Student: The target is the bacterial Filamentation induced by cAMP protein Fic.

Target sequence: MILDTVNTSTPEVTQEVTPEVRLLSVLASEMTRHQLKEALGLKDDEHFRKTYLLPALDAGLIEMTIPDKPCSSKQKYRLTGKGRQVMA

Starting antibody Fv: VH: QVHLVQSGAEVKKPGASVKVSCKASGYTFTVAVFHWVRQAPGQRLEWMGWIDEENGGTRYSQKFQDRVTITRDTSASTAYMELSSLRSEDTAVYYCALEYVGYDDDHGVIWGQGTMVTVSS VL: DIVMTQSPDSLAVSLGERATINCKSSQNLFDSKNNENYLAWYQQKPGQPPKLLFYWASTRASGVPDRFSGSGSGTDFTLTISSLQAEDVAVYYCHQEYTLPYTFGGGTKVEIK

The predicted pose of the binder on its target:
């Protein structure tokens, strides 16, 4: 008879996830700013921008799909290679 | 209620450099870009380049690329344009413009008051 | 460089009448990737910086009165003021953001006749 043991150290590390990694976890393929904010459950635009979006961009974890037109109405964000490695 | 305030007028000699500042206040945007545009007396507007406020990426007009440097200080909400090797034909009003996307995805552009730069011997 | 050609250079219109400003680009401004015409209209009054009226050819900027309309596609664009008001006296510029360097038209000065 095999005794089951619970290893709480691995599955309980979710409290250490940074805001930018949490953003990666909700990013499906390509998403708009609004889709990302809503997926994170955030109401405050400045909090979303300063705490989630900008850190993820600055760390090179996500990129704009239209980098030459940052203000495009079609702008979306996607994982970079580095971002995919973080989530792997 | 976004406001852009530019540095004051400058008088320069040929061969010198000028650095114009543009301070933004009162903004809450999802994304923003500072553009620099100049207007010589009696001439059309001429785009010089832009800087992405968030990541510091730049794009330049090829005409100015060898002489212009656009930078920003995010802690001061300020963009800068430096034009070197000034000539008399660089005499113009220099504008900064903030292109932005607001909370509801509306697109806007707000302009600074302009900075007169006069290049004369 | 994309050349932006405006016509007329100046325009005198009676109060309450229609003013029509044309802009032609030397290249197609439609970007199929983003499904947008990268054409903007600006108003510049004496001693003031430009003010955005329209972007993407026909999308109205915030606070722009309903009497203004932007239309056109590809290489031919129009700004229309349906009923000219005294405060509409200005120089109007078209502007492309399709490719670097971004360029402006020569302007159209609108005056009260």
């Amino acid at each position: 008879m095999i005794l089951d043991t619970v290893n709480t150290s691995t599955p309980e590390v979710t409290q250490e996830v940074t805001p930018e990694v949490r953003l990666l976890s909700v990013l499906a393929s390509e998403m708009t700013r609004h889709q990302l904010k809503e997926a994170l459950g955030l109401k405050d635009d400045e909090h979303f921008r300063k705490t989630y979006l900008l850190p993820a961009l600055d760390a090179g974890l996500i990129e704009m799909t239209i980098p030459d037109k940052p203000c495009s109405s079609k702008q979306k964000y996607r994982l970079t290679g580095k971002g995919r490695q973080v989530m792997a | 209620q976004v406001h852009l305030v530019q540095s004051g007028a400058e008088v320069k000699k040929p061969g010198a450099s000028v650095k114009v500042s543009c301070k933004a206040s009162g903004y809450t945007f999802t994304v923003a870009v500072f553009h620099w545009v100049r207007q010589a007396p009696g001439q059309r507007l001429e785009w010089m380049g832009w800087i992405d406020e968030e990541n510091g990426g730049t794009r330049y007009s090829q005409k100015f690329q060898d002489r212009v440097t656009i930078t920003r200080d995010t802690s001061a909400s300020t963009a800068y344009m430096e034009l070197s090797s000034l000539r008399s034909e660089d005499t113009a009003v220099y504008y900064c413009a903030l292109e932005y996307v607001g909370y509801d995805d509306d697109h806007g552009v707000i302009w600074g008051q302009g900075t007169m730069v006069t290049v004369s011997s | 460089d994309i050349v932006m050609t405006q016509s007329p250079d100046s325009l005198a219109v009676s109060l309450g009448e229609r003013a029509t400003i044309n802009c032609k680009s030397s290249q197609n401004l439609f970007d199929s990737k983003n499904n947008e015409n990268y054409l903007a209209w600006y108003q510049q009054k004496p001693g003031q910086p430009p003010k955005l009226l329209f972007y993407w050819a026909s999308t109205r900027a915030s606070g722009v009165p309903d009497r203004f309309s932007g239309s056109g596609s590809g290489t031919d664009f129009t700004l229309t003021i349906s009923s000219l008001q005294a405060e509409d006296v200005a120089v109007y510029y078209c502007h492309q953001e399709y490719t670097l360097p971004y360029t402006f038209g020569g302007g159209t000065k609108v005056e009260i006749k």

Tutor: All structures and binding effects here are predicted by computation, not measured in a laboratory.

Student: Numbering sequentially along each chain, the first swap is heavy-chain (HC) Val101Asp. This CDR-H3 valine rests against the target's Arg33 and Cys71. What happens?

Tutor: Predicted affinity is about the same, so the starting design stays. The aspartate forms a salt bridge with Arg33, but the pose shifts and CDR-H1 loses contacts, which may cancel the gain.

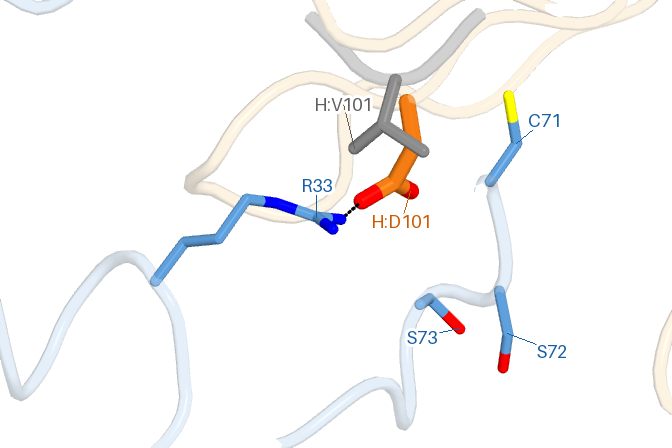
HC Val101Asp near Arg33, Cys71, Ser72 and Ser73, with the old side chain gray, the new one orange and target residues blue. The close-ups each come from a single predicted structure, whose polar contacts are dashed; some don't hold up in repeat predictions, and the text doesn't count them.

Student: What about HC Asp104Leu, where the CDR-H3 aspartate has no lasting contact with the target?

Tutor: It scores level with the start and is set aside. Leucine finds no partner either, though the light chain's (LC) Glu36 loses its hydrogen bond to target Ser73.

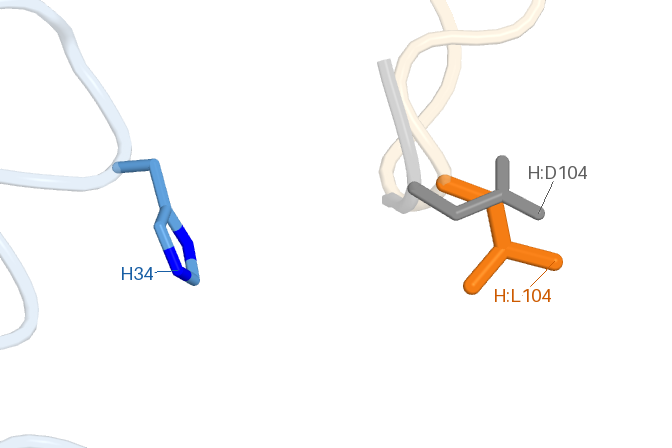
HC Asp104Leu with target His34.

Student: Next door is HC Tyr103Ile. The tyrosine lies against target Asp45.

Tutor: Predicted affinity falls, and the swap is dropped. The complex cannot be modelled reliably, so I can only suggest that isoleucine lacks the ring's reach.

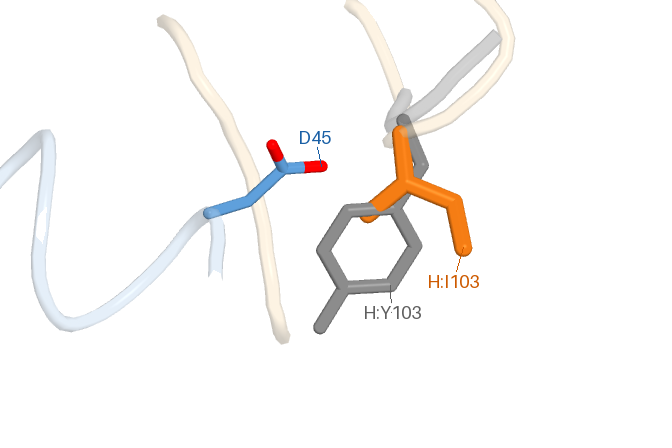
HC Tyr103Ile with target Asp45.

Student: And LC Asn34Glu, in CDR-L1, where asparagine touches target Lys74?

Tutor: Predicted affinity holds steady, so we keep asparagine. Glutamate hydrogen-bonds to Ser72 and the Ser73 backbone, while LC Glu36 lets go of Ser73. It looks like an even trade.

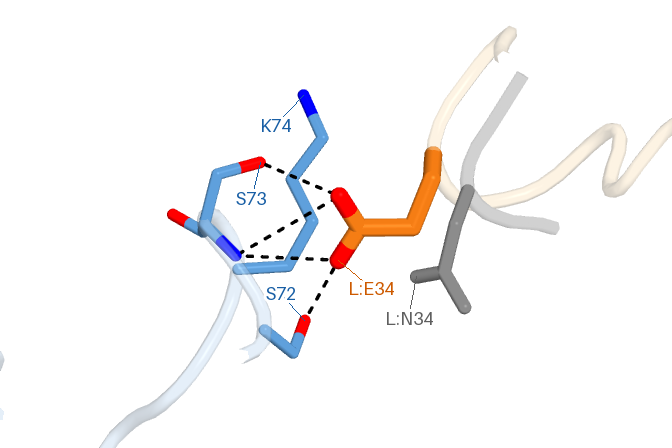
LC Asn34Glu near target Ser72, Ser73 and Lys74, with the old binder laid onto the new pose.

Student: How does LC Glu36Ser fare, given that glutamate's hydrogen bond to Ser73?

Tutor: It scores far below the start and is discarded, with no trustworthy binding arrangement emerging. Earlier steps lose that bond harmlessly, so the contacts don't explain the drop.

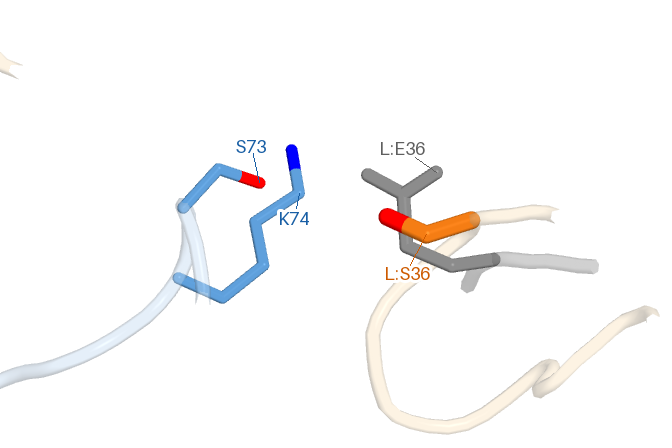
LC Glu36Ser with target Ser73 and Lys74.

Student: In CDR-H1, threonine touches and hydrogen-bonds to Arg33, on a target helix. What does HC Thr30Glu do?

Tutor: Predicted affinity rises sharply, making this the best design so far. Glutamate lies along Arg33 and forms a salt bridge with it, its backbone hydrogen-bonds to Arg49, and HC Thr28 now meets Glu46. The longer side chain probably seats the loop better against the target.

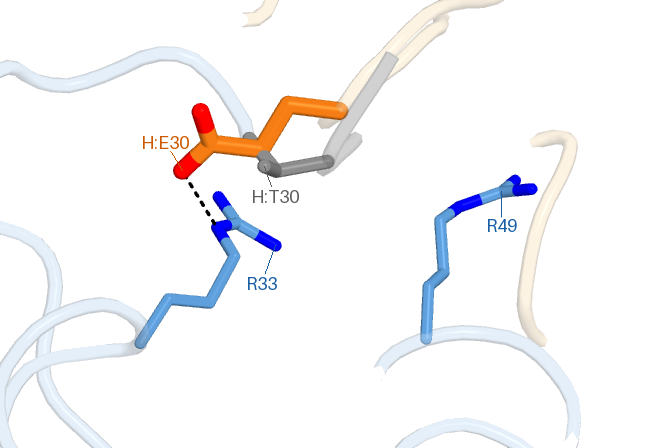
HC Thr30Glu with target Arg33 and Arg49.

Student: On that design, what about HC Tyr103Val? The tyrosine now contacts target Asp45 and Glu46, hydrogen-bonding to the latter.

Tutor: Predicted affinity is much lower, so tyrosine stays. As with isoleucine, the placement of the antibody is uncertain. A short, branched side chain seems a poor substitute for this ring.

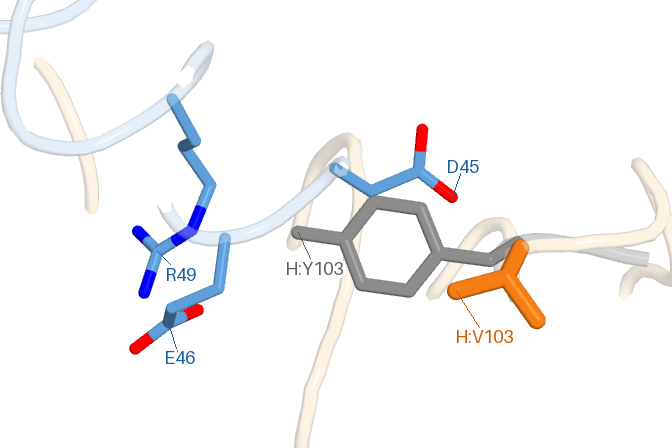
HC Tyr103Val with target Asp45, Glu46 and Arg49.

Student: This step combines HC Arg59Lys and LC Tyr102Glu. The CDR-H2 arginine forms a salt bridge with target Asp68, and the CDR-L3 tyrosine hydrogen-bonds to Lys69.

Tutor: The pair is predicted to impair binding and is left out. Neither newcomer engages the target, despite suitable charges, and HC Trp50 slips off Asp68. Reach and geometry probably matter along this target loop, but we can't apportion the loss.

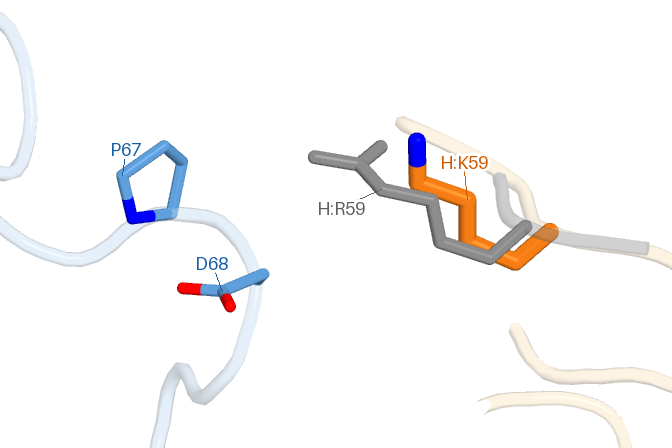
HC Arg59Lys with target Pro67 and Asp68.

Student: What about HC Tyr100Trp with HC Tyr103Phe? The first tyrosine only grazes target Cys71, while the second has those contacts with Asp45 and Glu46.

Tutor: Together they score far below the best design so far, and neither is kept. Tryptophan still just brushes Cys71, and phenylalanine keeps Asp45 but loses Glu46. The missing hydroxyl, the added bulk or both could be responsible.

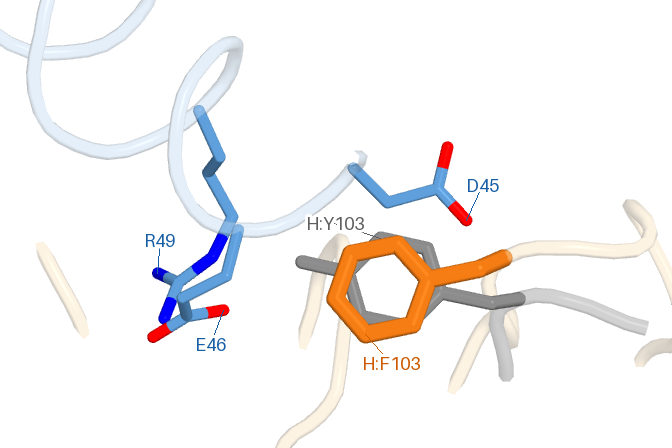
HC Tyr103Phe with target Asp45, Glu46 and Arg49.

Student: Then HC Glu54Met, in CDR-H2. The glutamate forms salt bridges with target Arg33 and Arg49 and touches Leu54.

Tutor: Predicted affinity increases, and this becomes the best design so far. Methionine nestles against the target's helical Leu53, Leu54 and Leu57, a greasy patch that likely suits it better than a carboxylate. Meanwhile HC Asp105 pairs with Arg33 and hydrogen-bonds to His34. HC Tyr103 loses its hydrogen bond to Glu46, so that bond appears dispensable here.

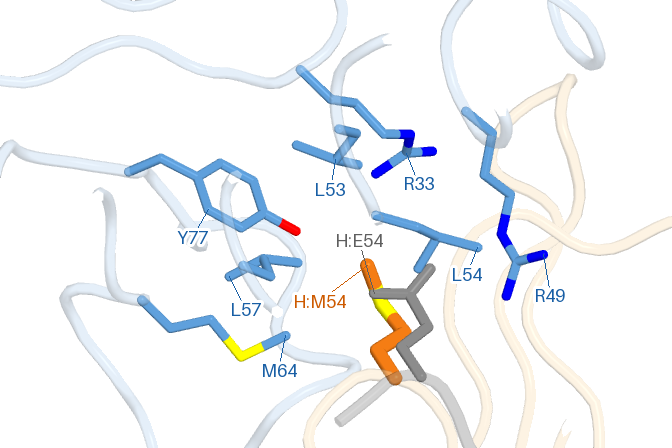
HC Glu54Met with target Arg33, Arg49, Leu53, Leu54, Leu57, Met64 and Tyr77.

Student: How about LC Glu97Tyr? This CDR-L3 residue hydrogen-bonds to target Lys69 through its backbone.

Tutor: Predicted affinity decreases steeply, so the swap is rejected. The backbone bond survives, but LC Asn34 loses a hydrogen bond to Ser72, and HC Asp105 sits less snugly against His34. The bulky ring may disturb the surrounding loops.

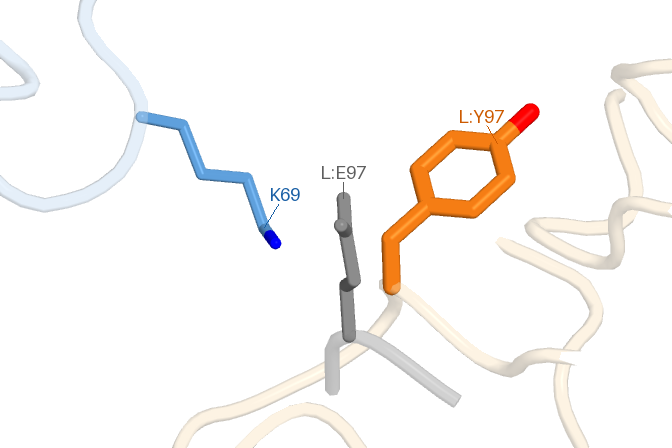
LC Glu97Tyr with target Lys69.

Student: And LC Glu97Ser at the same position, together with HC Asp52Asn? That CDR-H2 aspartate sits against target Pro70.

Tutor: This pair is predicted to improve binding, and both enter the best design so far. Each keeps its predecessor's contact, and Lys69 gains a hydrogen bond from the LC Tyr98 backbone while losing the one from LC Tyr102. That backbone bond also appears in lower-scoring designs, so it hardly explains the gain. Shedding negative charge near target Asp68 might help, but neither swap can be credited alone.

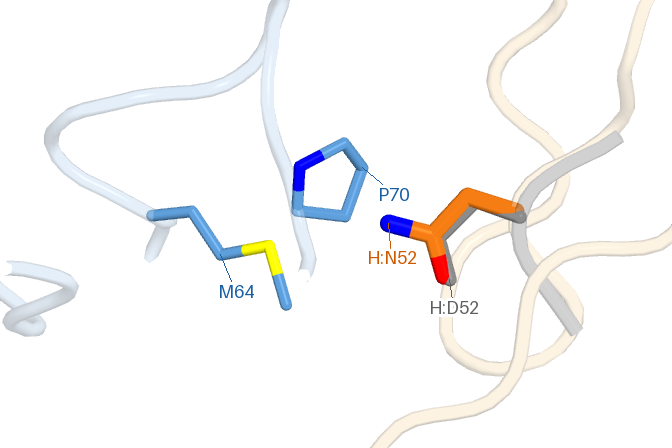
HC Asp52Asn with target Met64 and Pro70.

Student: What does HC Tyr100Phe do, where tyrosine skims target Cys71?

Tutor: Predicted affinity is essentially unchanged, and we keep tyrosine. Phenylalanine makes the same faint contact, so the hydroxyl seems to add little.

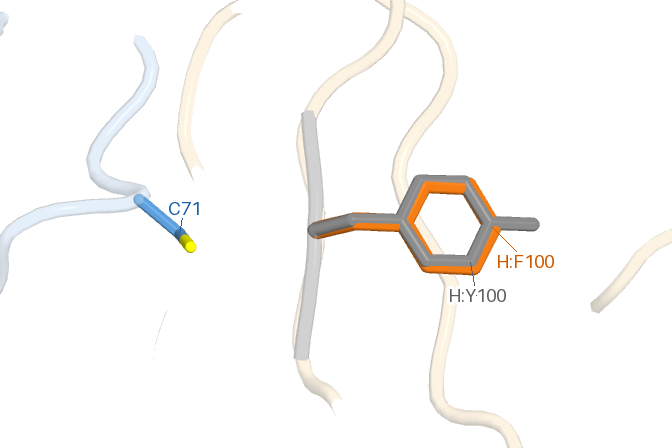
HC Tyr100Phe with target Cys71.

Student: What about HC Glu30Phe? The glutamate has its salt bridge with target Arg33 and its backbone bond to Arg49, and lies near the like-charged Asp45.

Tutor: It scores about even with the best design so far, so glutamate remains. Phenylalanine keeps the backbone bond and spreads across Arg33, Phe48, Arg49 and Leu53. Broader packing and relief from repulsion plausibly offset the lost salt bridge, so a charge seems optional here.

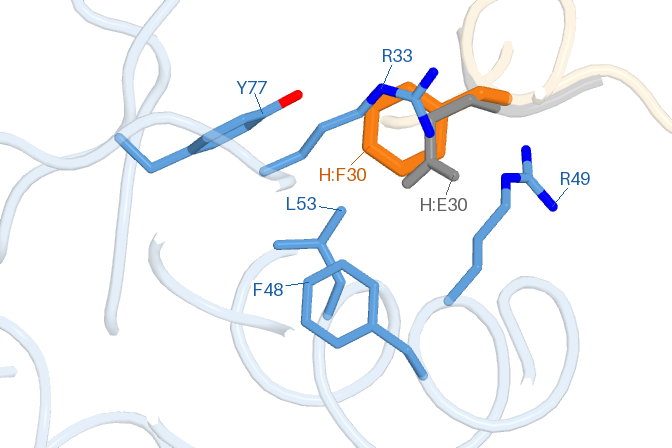
HC Glu30Phe with target Arg33, Phe48, Arg49, Leu53 and Tyr77.

Student: And HC Gly102Ala with LC Ser97Pro? The old residues use their backbones to hydrogen-bond to target Arg33 and Lys69, respectively.

Tutor: Predicted affinity hardly moves, and neither is adopted. Both bonds persist, probably because they need no particular side chain and these replacements are compact.

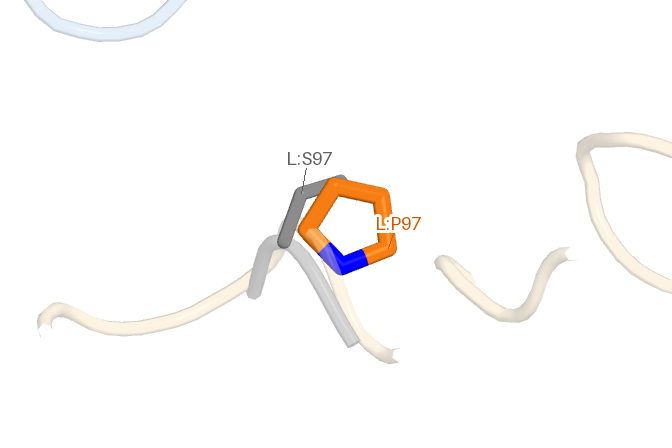
LC Ser97Pro, with no target residue close enough to be drawn.

Student: Which design comes out best overall?

Tutor: The one carrying HC Thr30Glu, HC Asp52Asn, HC Glu54Met and LC Glu97Ser. Its predicted affinity is far higher than the start's, and its interface is modelled with confidence.

Final sequence: VH: QVHLVQSGAEVKKPGASVKVSCKASGYTFEVAVFHWVRQAPGQRLEWMGWINEMNGGTRYSQKFQDRVTITRDTSASTAYMELSSLRSEDTAVYYCALEYVGYDDDHGVIWGQGTMVTVSS VL: DIVMTQSPDSLAVSLGERATINCKSSQNLFDSKNNENYLAWYQQKPGQPPKLLFYWASTRASGVPDRFSGSGSGTDFTLTISSLQAEDVAVYYCHQSYTLPYTFGGGTKVEIK

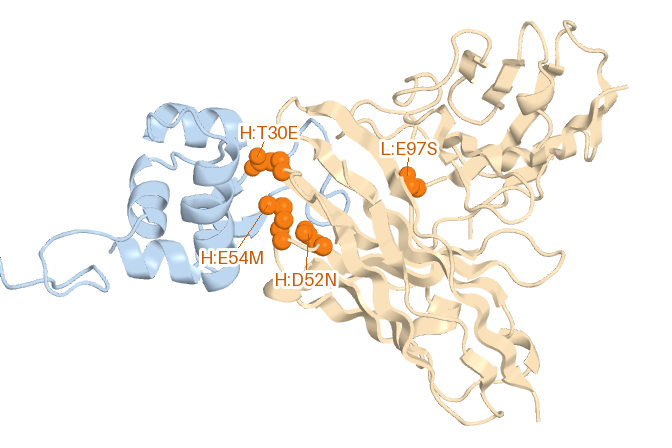
The final complex, with the target pale blue, the binder pale orange and the side chains that differ from the start as orange spheres.

Student: So what does this target want from a binder?

Tutor: On the target's helices, the predictions favor a hydrophobic side chain, methionine, at HC 54 against Leu53, Leu54 and Leu57. At HC 30 they favor more reach than threonine offers, whether glutamate pairing with Arg33 or phenylalanine packing around it. Acidic HC Asp105 and HC Glu53 meet Arg33 and Arg49, and tyrosine remains the choice at HC 103, against Asp45 and Arg49.

Along the target loop, they favor keeping HC Arg59 opposite Asp68, with HC Val31, HC Val33 and HC Trp50 against Pro70. Lys69 is held by the CDR-L3 backbone and LC Tyr38, and neutral HC Asn52 and LC Ser97 are favored as a pair.

They argue against short, branched residues at HC 103, tyrosine at LC 97 and serine at LC 36, and against the combinations HC Arg59Lys with LC Tyr102Glu and HC Tyr100Trp with HC Tyr103Phe. An added salt bridge is no guarantee of higher predicted affinity, so judge each swap by what the whole interface gains and loses.